The site on this bacterial ParE-like toxin domain-containing protein mixes two kinds of chemistry. Across its helices, loops and short stretches of strand, nonpolar side chains lie among polar and charged ones. A binder, here a nanobody, must cover the first kind without stranding the second away from water. All structures and outcomes below come from computer prediction, and none is measured in the laboratory.

Target sequence: MKLVFTEKFKKDYKKLSPAIQRQTDKKLKFFAEKPFHTSFRIKKMQSKVGIYEASINMQYRFLFQIDGSTCILLRIGKHNILEK

Starting nanobody: QVQLQESGGGLVQAGGSLRLSCAASGRIDSTYEMGWFRKAPGKEREFVAAIVLSDGTTYYADSVKGRFAFSRDNAKNTVYLQMNSLKPEDTAVYYCVAERFPSRSSSGNEFEKYWGQGTQVTVSS

Here is the predicted structure of the unmutated complex.
């Protein structure tokens, strides 16, 4: 599966600590190979059609949508921030 | 298989300190992350703190950052949560968690997640 990084996602990513960025890189590589693995805890966003949430670790999440064979990465951050 | 046992909870006055312990039985290696969640009455379970065992990275909920510190005992399968400057809002049952994420791309280790039984922390004003 191909990953496309939005400008909002890139901006969010720059705010992460170097350690969380490393975890994100590893998880996104794995996500591209196995996007619906249970460890991602994928959930549909209640307020937005076609937008999903996946886990990076115990605190950090990312939002994405699927367009054909492409995964569009929308946001990344702490759970509380993404709920807004 | 991993089993987690918390200890160190109790009653403490606001401004006081407690240290929670989580002892793991079974094999915990560097592929795991360990953490703490808490559940207060009328609230959903929330993330508190975690440590990445492979490199020692810690990260915290904003509500506890600067007050709580995660550490581990090199000699034992035990992690600690030092809780300082406690507030009544910190009153909750605290749960230890251990997670292992798959590390290989084509196949690999299964996702594993283990919860402890919980330990009560009560902070009086």
């Amino acid at each position: 599966m191909k990953l496309v990084f939005t400008e909002k996602f890139k901006k969010d990513y720059k705010k992460l600590s170097p350690a969380i960025q490393r975890q994100t890189d590893k998880k996104l590589k794995f996500f591209a190979e196995k996007p619906f693995h249970t460890s991602f805890r994928i959930k549909k966003m209640q307020s937005k059609v076609g937008i999903y949430e996946a886990s990076i670790n115990m605190q950090y999440r990312f939002l994405f949508q699927i367009d054909g064979s492409t995964c569009i990465l929308l946001r990344i951050g702490k759970h509380n921030i993404l709920e807004k | 298989q991993v089993q987690l046992q918390e200890s160190g909870g109790g009653l403490v006055q606001a401004g006081g300190s407690l240290r929670l312990s989580c002892a793991a039985s079974g094999r915990i290696d560097s592929t795991y992350e360990m953490g703490w969640f808490r559940k207060a009455p009328g609230k959903e379970r929330e993330f508190v703190a975690a440590i990445v065992l492979s490199d020692g990275t810690t990260y915290y909920a904003d509500s506890v950052k600067g007050r709580f510190a995660f550490s581990r005992d090199n000699a034992k399968n035990t992690v600690y949560l030092q809780m300082n400057s406690l507030k009544p809002e910190d009153t909750a049952v605290y749960y230890c968690v251990a997670e292992r994420f798959p590390s290989r791309s084509s196949s690999g280790n299964e996702f594993e997640k283990y919860w402890g039984q919980g330990t009560q922390v009560t902070v009086s004003s």

Numbering runs sequentially along each chain and follows no antibody scheme. Every change is made in the nanobody and judged against the reference, the best design so far, which begins as the starting sequence.

## Design 1: P102->G

P102, in the nanobody's CDR3 loop, rests against target F30 and H37. With glycine in its place, predicted binding is unchanged and the reference stays. G102 only grazes those residues and target S39, but nanobody F101 picks up target R41 and N57. The loop appears able to trade one set of contacts for another.

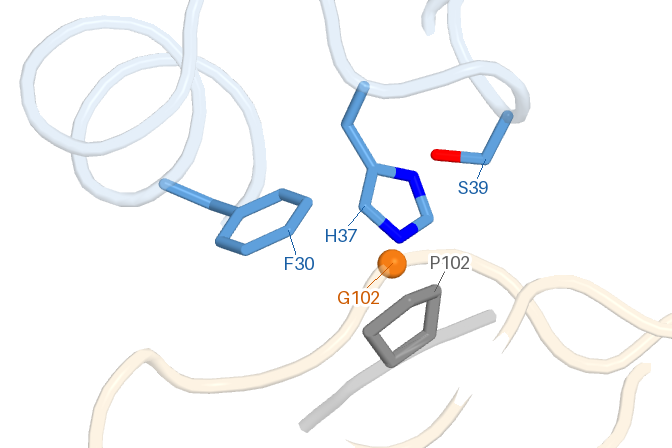
P102->G near target F30, H37 and S39, with the old side chain in gray, the new one in orange and target residues in blue. These views use one predicted model apiece and draw its polar contacts as dashes; the description keeps to bonds found in a majority of the models.

## Design 2: A50->V

A50 in CDR2 lies just within reach of target M58. Valine is predicted to diminish binding, and the model cannot place the variant reliably. Although a larger nonpolar group might suit a methionine, there is probably no room for the branch.

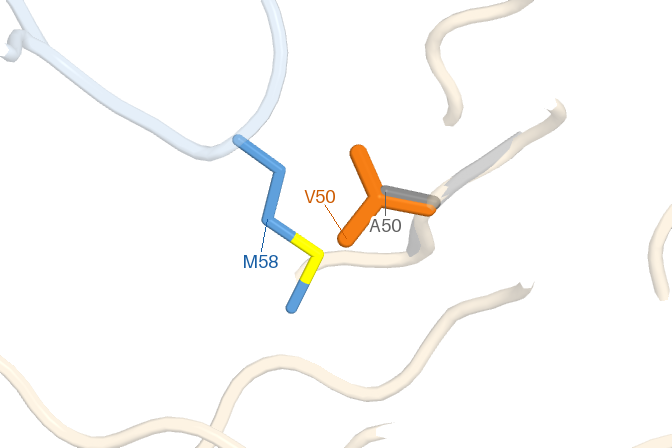
A50->V beside target M58, with the variant overlaid on the reference pose.

## Design 3: G35->E

G35 in CDR1 also skims target M58. The glutamate variant is less likely to bind, by the model, and has no dependable pose. A long, charged side chain would plausibly crowd the methionine and be costly to bury.

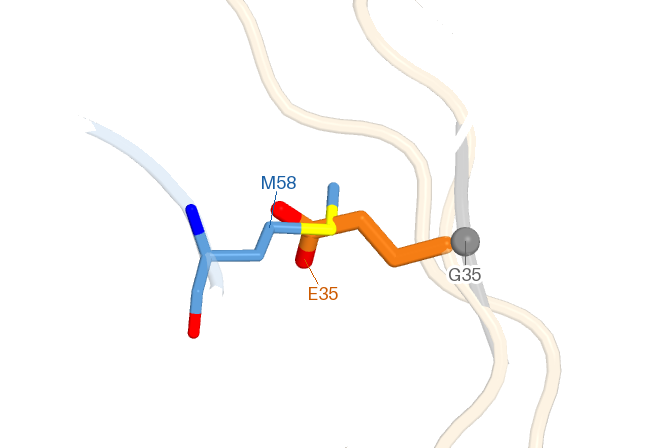
G35->E beside target M58, with the variant overlaid on the reference pose.

## Design 4: Y59->N and F111->Y

Y59 in CDR2 lies against target I20, N57, M58 and Q59 and hydrogen-bonds to the M58 backbone, while F111 in CDR3 leans on target S39. Predicted binding is reduced, with no trustworthy complex. Asparagine lacks tyrosine's reach and broad face, but the added hydroxyl at 111 could also contribute.

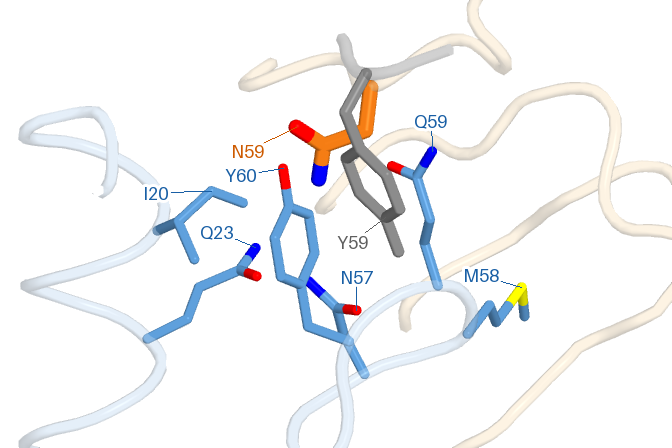
Y59->N among target I20, N57, M58 and Q59.

## Design 5: G35->A

This change adds just a methyl group to G35, at the edge of target M58. Even so, predicted binding falls and the pose becomes uncertain. Since alanine and glutamate both fare poorly, charge cannot be the whole explanation. The position probably needs glycine's empty space or its backbone freedom.

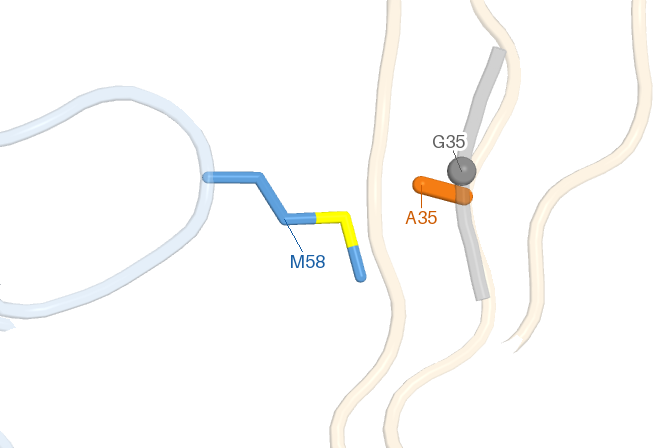
G35->A next to target M58.

## Design 6: Y59->V and S105->A

Y59 covers target I20 and the N57 to Q59 stretch, and S105 in CDR3 touches and hydrogen-bonds to target E33. The pair of changes is predicted to diminish binding, leaving no clear docking arrangement. Each removes a hydroxyl, and valine also gives up the ring, so either could be responsible.

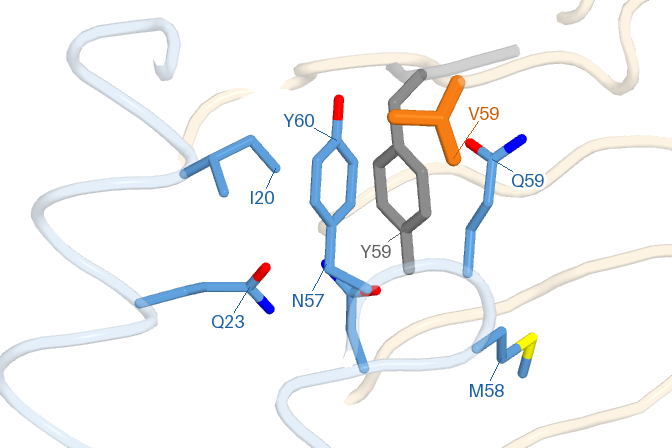
Y59->V among target I20, N57, M58 and Q59.

## Design 7: F101->L and S106->Y

In CDR3, F101 sits against target K27 and S39, and S106 brushes target K34. The model finds this design about as likely to bind as the reference, which is retained. Neither new side chain holds a lasting contact, although nanobody P102 now meets target K27. This part of the loop again seems adaptable.

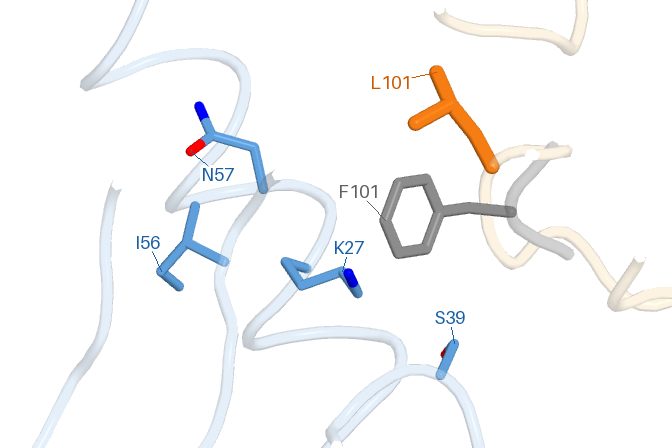
F101->L with target K27, S39, I56 and N57.

## Design 8: P102->S

Serine replaces the proline ring that touches target F30 and H37. Predicted binding holds level, so proline stays. S102 makes no persistent contact, while nanobody E110 gains a salt bridge to target K34. Taken with the glycine result, this suggests that the ring's contacts are replaceable.

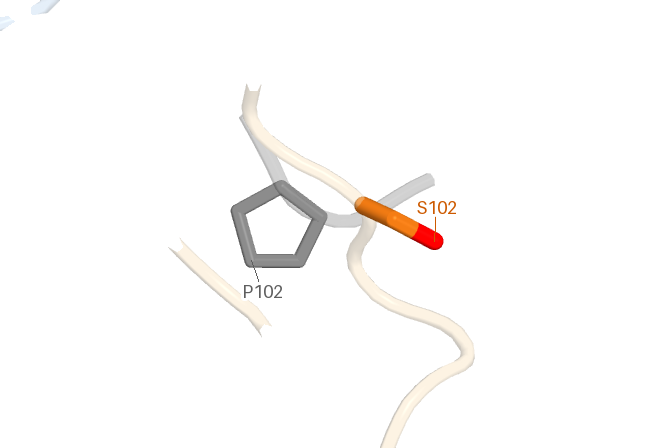
P102->S, with the earlier nanobody overlaid on the new pose and no target residue near enough to draw.

## Design 9: Y59->W

Tryptophan replaces the tyrosine that spans target I20, N57, M58 and Q59. By the model, the variant is less likely to bind, and its placement is unreliable. An aromatic ring alone is evidently insufficient: the indole is wider and lacks the hydroxyl that probably reaches the target's M58 backbone.

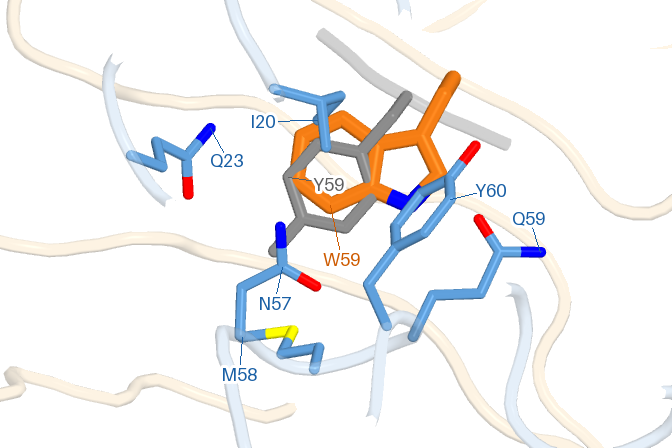
Y59->W among target I20, N57, M58 and Q59.

## Design 10: V97->I

V97, at the base of CDR3, presses on target M58. Isoleucine leaves predicted binding essentially the same and is not carried forward. It keeps the methionine contact, so this side of M58 seems to accept an extra carbon without rewarding it.

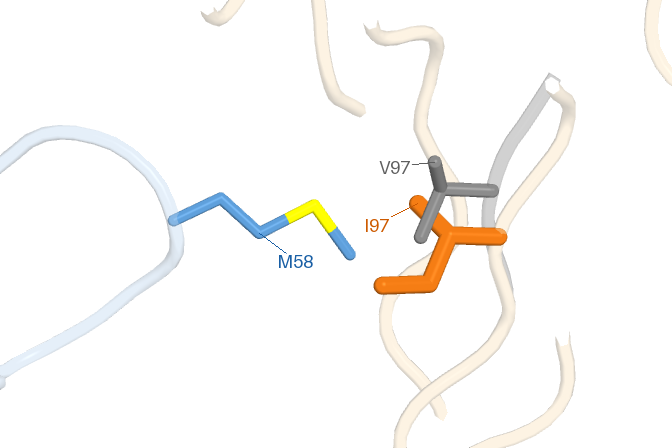
V97->I against target M58.

## Design 11: Y59->A and S106->A

Y59 has its broad contact around target M58, whereas S106 scarcely reaches target K34. With both cut to alanine, predicted binding is reduced and no convincing pose emerges. The lost tyrosine is the likelier cause, though this design does not separate the two.

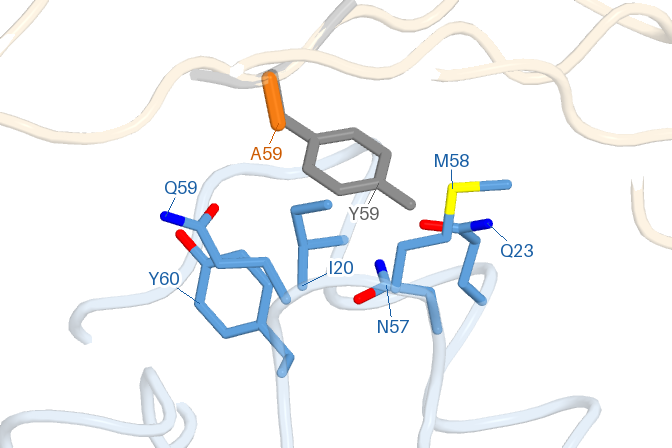
Y59->A near target I20, N57, M58 and Q59, with the variant overlaid on the reference pose.

## Design 12: T57->M

T57 in CDR2 touches A19 on a target helix. Methionine is predicted to boost binding, and this design becomes the reference. Nanobody M57 keeps target A19 and extends to target I20. A long, flexible, nonpolar side chain probably covers this hydrophobic pair better than a short, partly polar threonine.

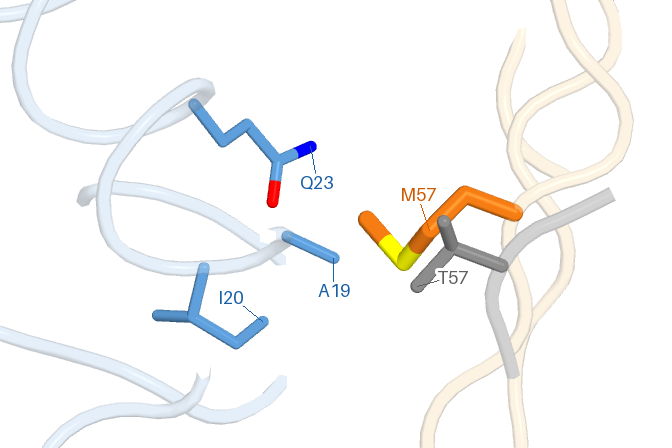
T57->M beside target A19, I20 and Q23.

## Design 13: Y59->I and K113->M

In the new reference, Y59 contacts target N57, M58 and Q59 and retains its hydrogen bond. K113 in CDR3 sits near target R41, a like charge. Predicted binding drops sharply, and the model settles on no pose. Any relief of charge repulsion may be masked by the loss of tyrosine.

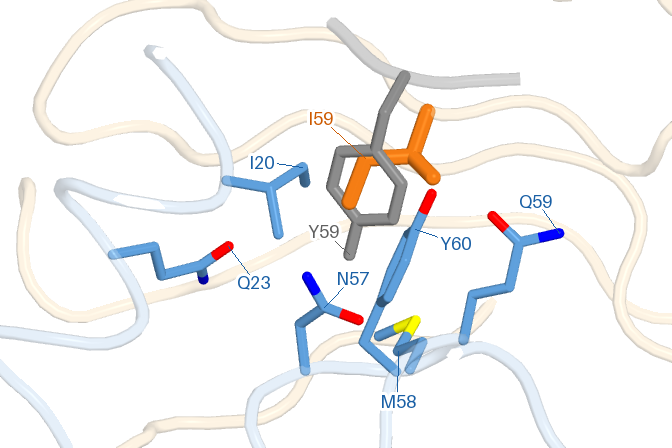
Y59->I among target I20, N57, M58 and Q59.

## Design 14: Y59->I

Here the tyrosine on target N57, M58 and Q59 becomes isoleucine while K113 stays. The variant is far less likely to bind, by the model, and again lacks a reliable pose. This change alone therefore suffices for a large loss, presumably because isoleucine supplies neither the flat ring nor the hydrogen bond.

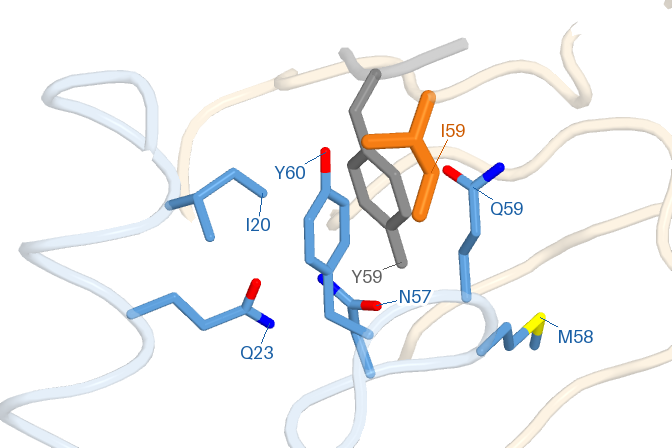
Y59->I alone, with target I20, N57, M58 and Q59.

## Design 15: R104->P

R104 in CDR3 makes glancing contact with target F30. Proline reduces predicted binding. It does settle against F30, but neighboring S105 loses its packing against target E33. Proline may restrict the backbone in a way that costs more than the new contact returns.

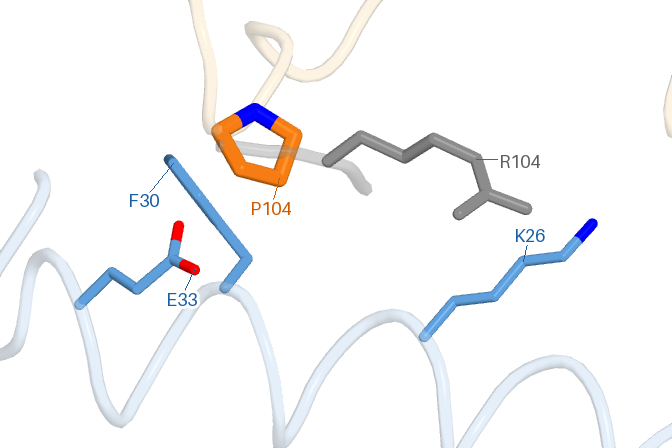
R104->P near target K26, F30 and E33.

## Design 16: F111->D

F111 rests on target S39. With aspartate, predicted binding is improved, making this the new reference. D111 itself only skirts target T38, S39 and R41, but the loop's contacts shift. Nanobody E99 now lies against target R41, R100 hydrogen-bonds to that arginine through backbone, and F101 trades target K27 and S39 for I56. P102 leaves target F30. The gain may come from this rearrangement or from added negative charge near R41.

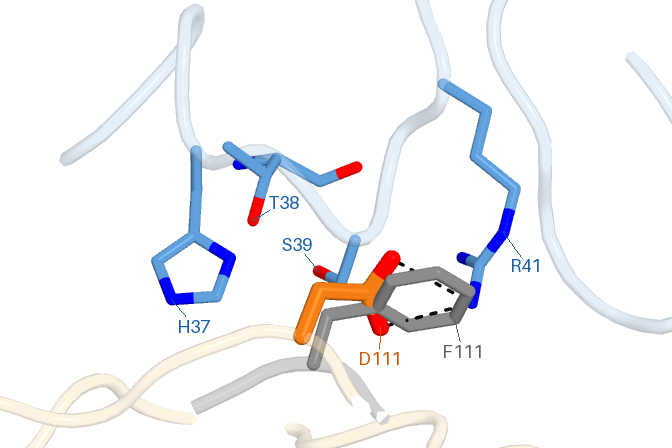
F111->D near target H37, T38, S39 and R41.

## Design 17: V52->I

V52 in CDR2 just reaches target Q23. Isoleucine is predicted to diminish binding greatly. It fits against Q23, and nanobody P102 regains target F30, but three other interactions disappear: nanobody M57 packing with target I20, Y59 packing with target M58, and the backbone hydrogen bond from nanobody Y60 to target Q59. The extra carbon seems to wedge CDR2 away from the target.

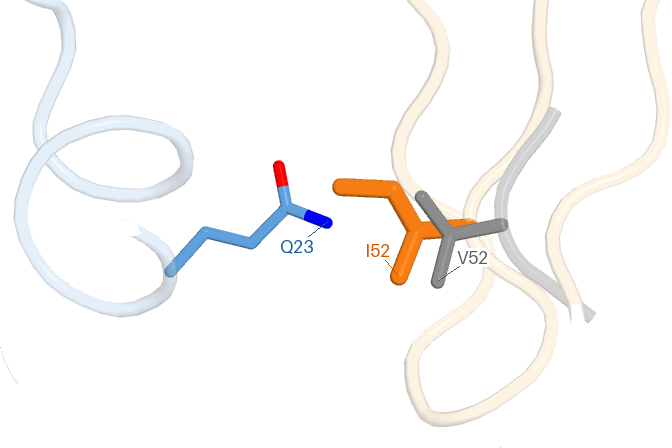
V52->I beside target Q23.

## Design 18: Y59->I

Isoleucine is tried in the reference carrying M57 and D111, where Y59 still contacts target N57, M58 and Q59 and bonds to the M58 backbone. Predicted binding is much reduced, with no credible pose. The altered CDR3 apparently cannot make up for the tyrosine.

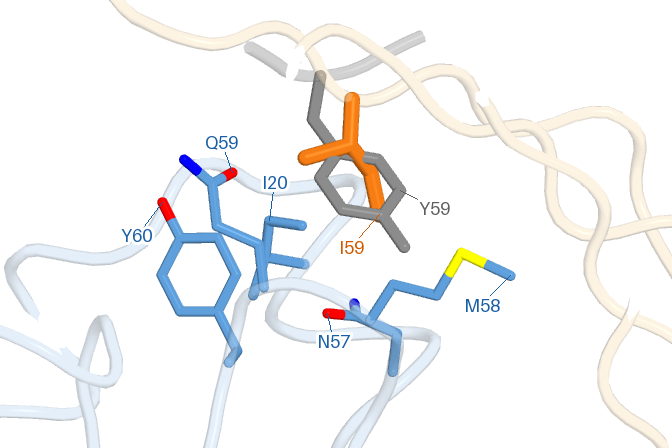
Y59->I with target I20, N57, M58 and Q59.

## Design 19: E99->M and D111->F

In CDR3, E99 lies against target R41 and forms a salt bridge with it, while D111 lightly touches target T38, S39 and R41. The double change is more likely to bind, by the model, and becomes the reference.

M99 contacts target M58. The restored F111 covers target T38, S39 and R41 and makes a backbone hydrogen bond to T38. Nanobody P102 and N109 engage target H37, and S105 hydrogen-bonds to target E33, while the R100 bond to target R41 and the F101 contact with target I56 are lost.

This sequence differs from design 12 only at position 99, so methionine there is favored when F111 is present. Nonpolar packing around target M58 seems worth more than the salt bridge. Methionine together with D111 remains untested.

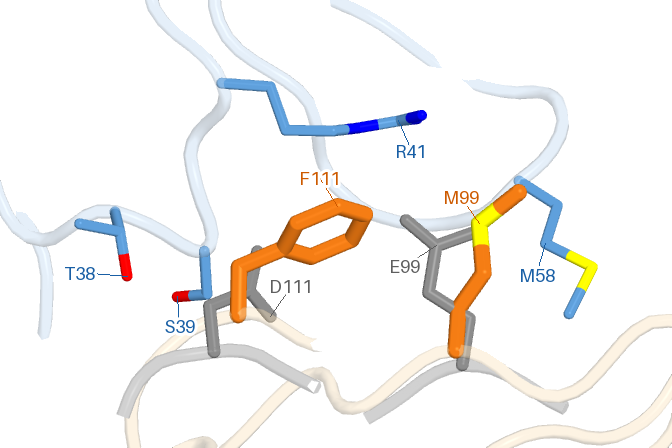
E99->M and D111->F with target T38, S39, R41 and M58.

## What the target asks of a binder

Design 19 is the best overall. With two net changes, T57->M and E99->M, it is far more likely to bind than the start, by the model, and its predicted interface is confident.

Final nanobody: QVQLQESGGGLVQAGGSLRLSCAASGRIDSTYEMGWFRKAPGKEREFVAAIVLSDGMTYYADSVKGRFAFSRDNAKNTVYLQMNSLKPEDTAVYYCVAMRFPSRSSSGNEFEKYWGQGTQVTVSS

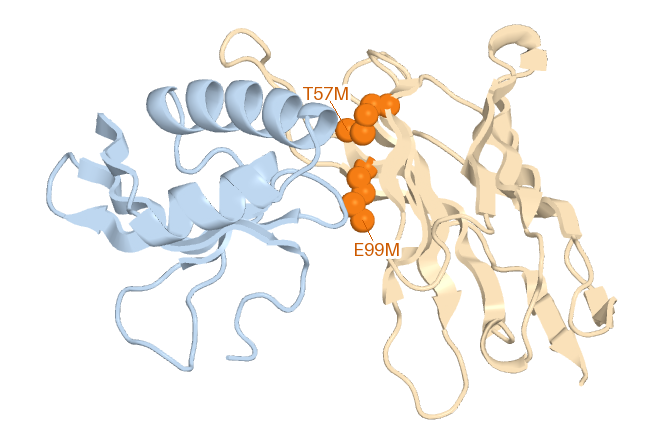
The final complex, with the target in pale blue, the nanobody in pale orange and side chains that differ from the start as orange spheres.

The predictions favor a close, nonpolar enclosure for target M58, formed by nanobody F37, F47, Y59, V97, M99 and F101. They favor tyrosine at 59, with its ring and its hydrogen bond to the target backbone, over every replacement tried. At nanobody 57 they favor a long hydrophobic side chain across target A19 and I20. Polar contacts complete the modelled interface, including nanobody E33 with target Q23, S105 with target E33, and D62 with target K78, although none is tested alone.

The nanobody's CDR3 allows more choice. Position 97 accepts valine or isoleucine, 101 and 102 tolerate smaller residues, and the better choice at 111 may depend on its neighbors. The predictions disfavor proline at 104 and added bulk at G35, A50 or V52, where even a light contact with the target seems to leave no space to fill.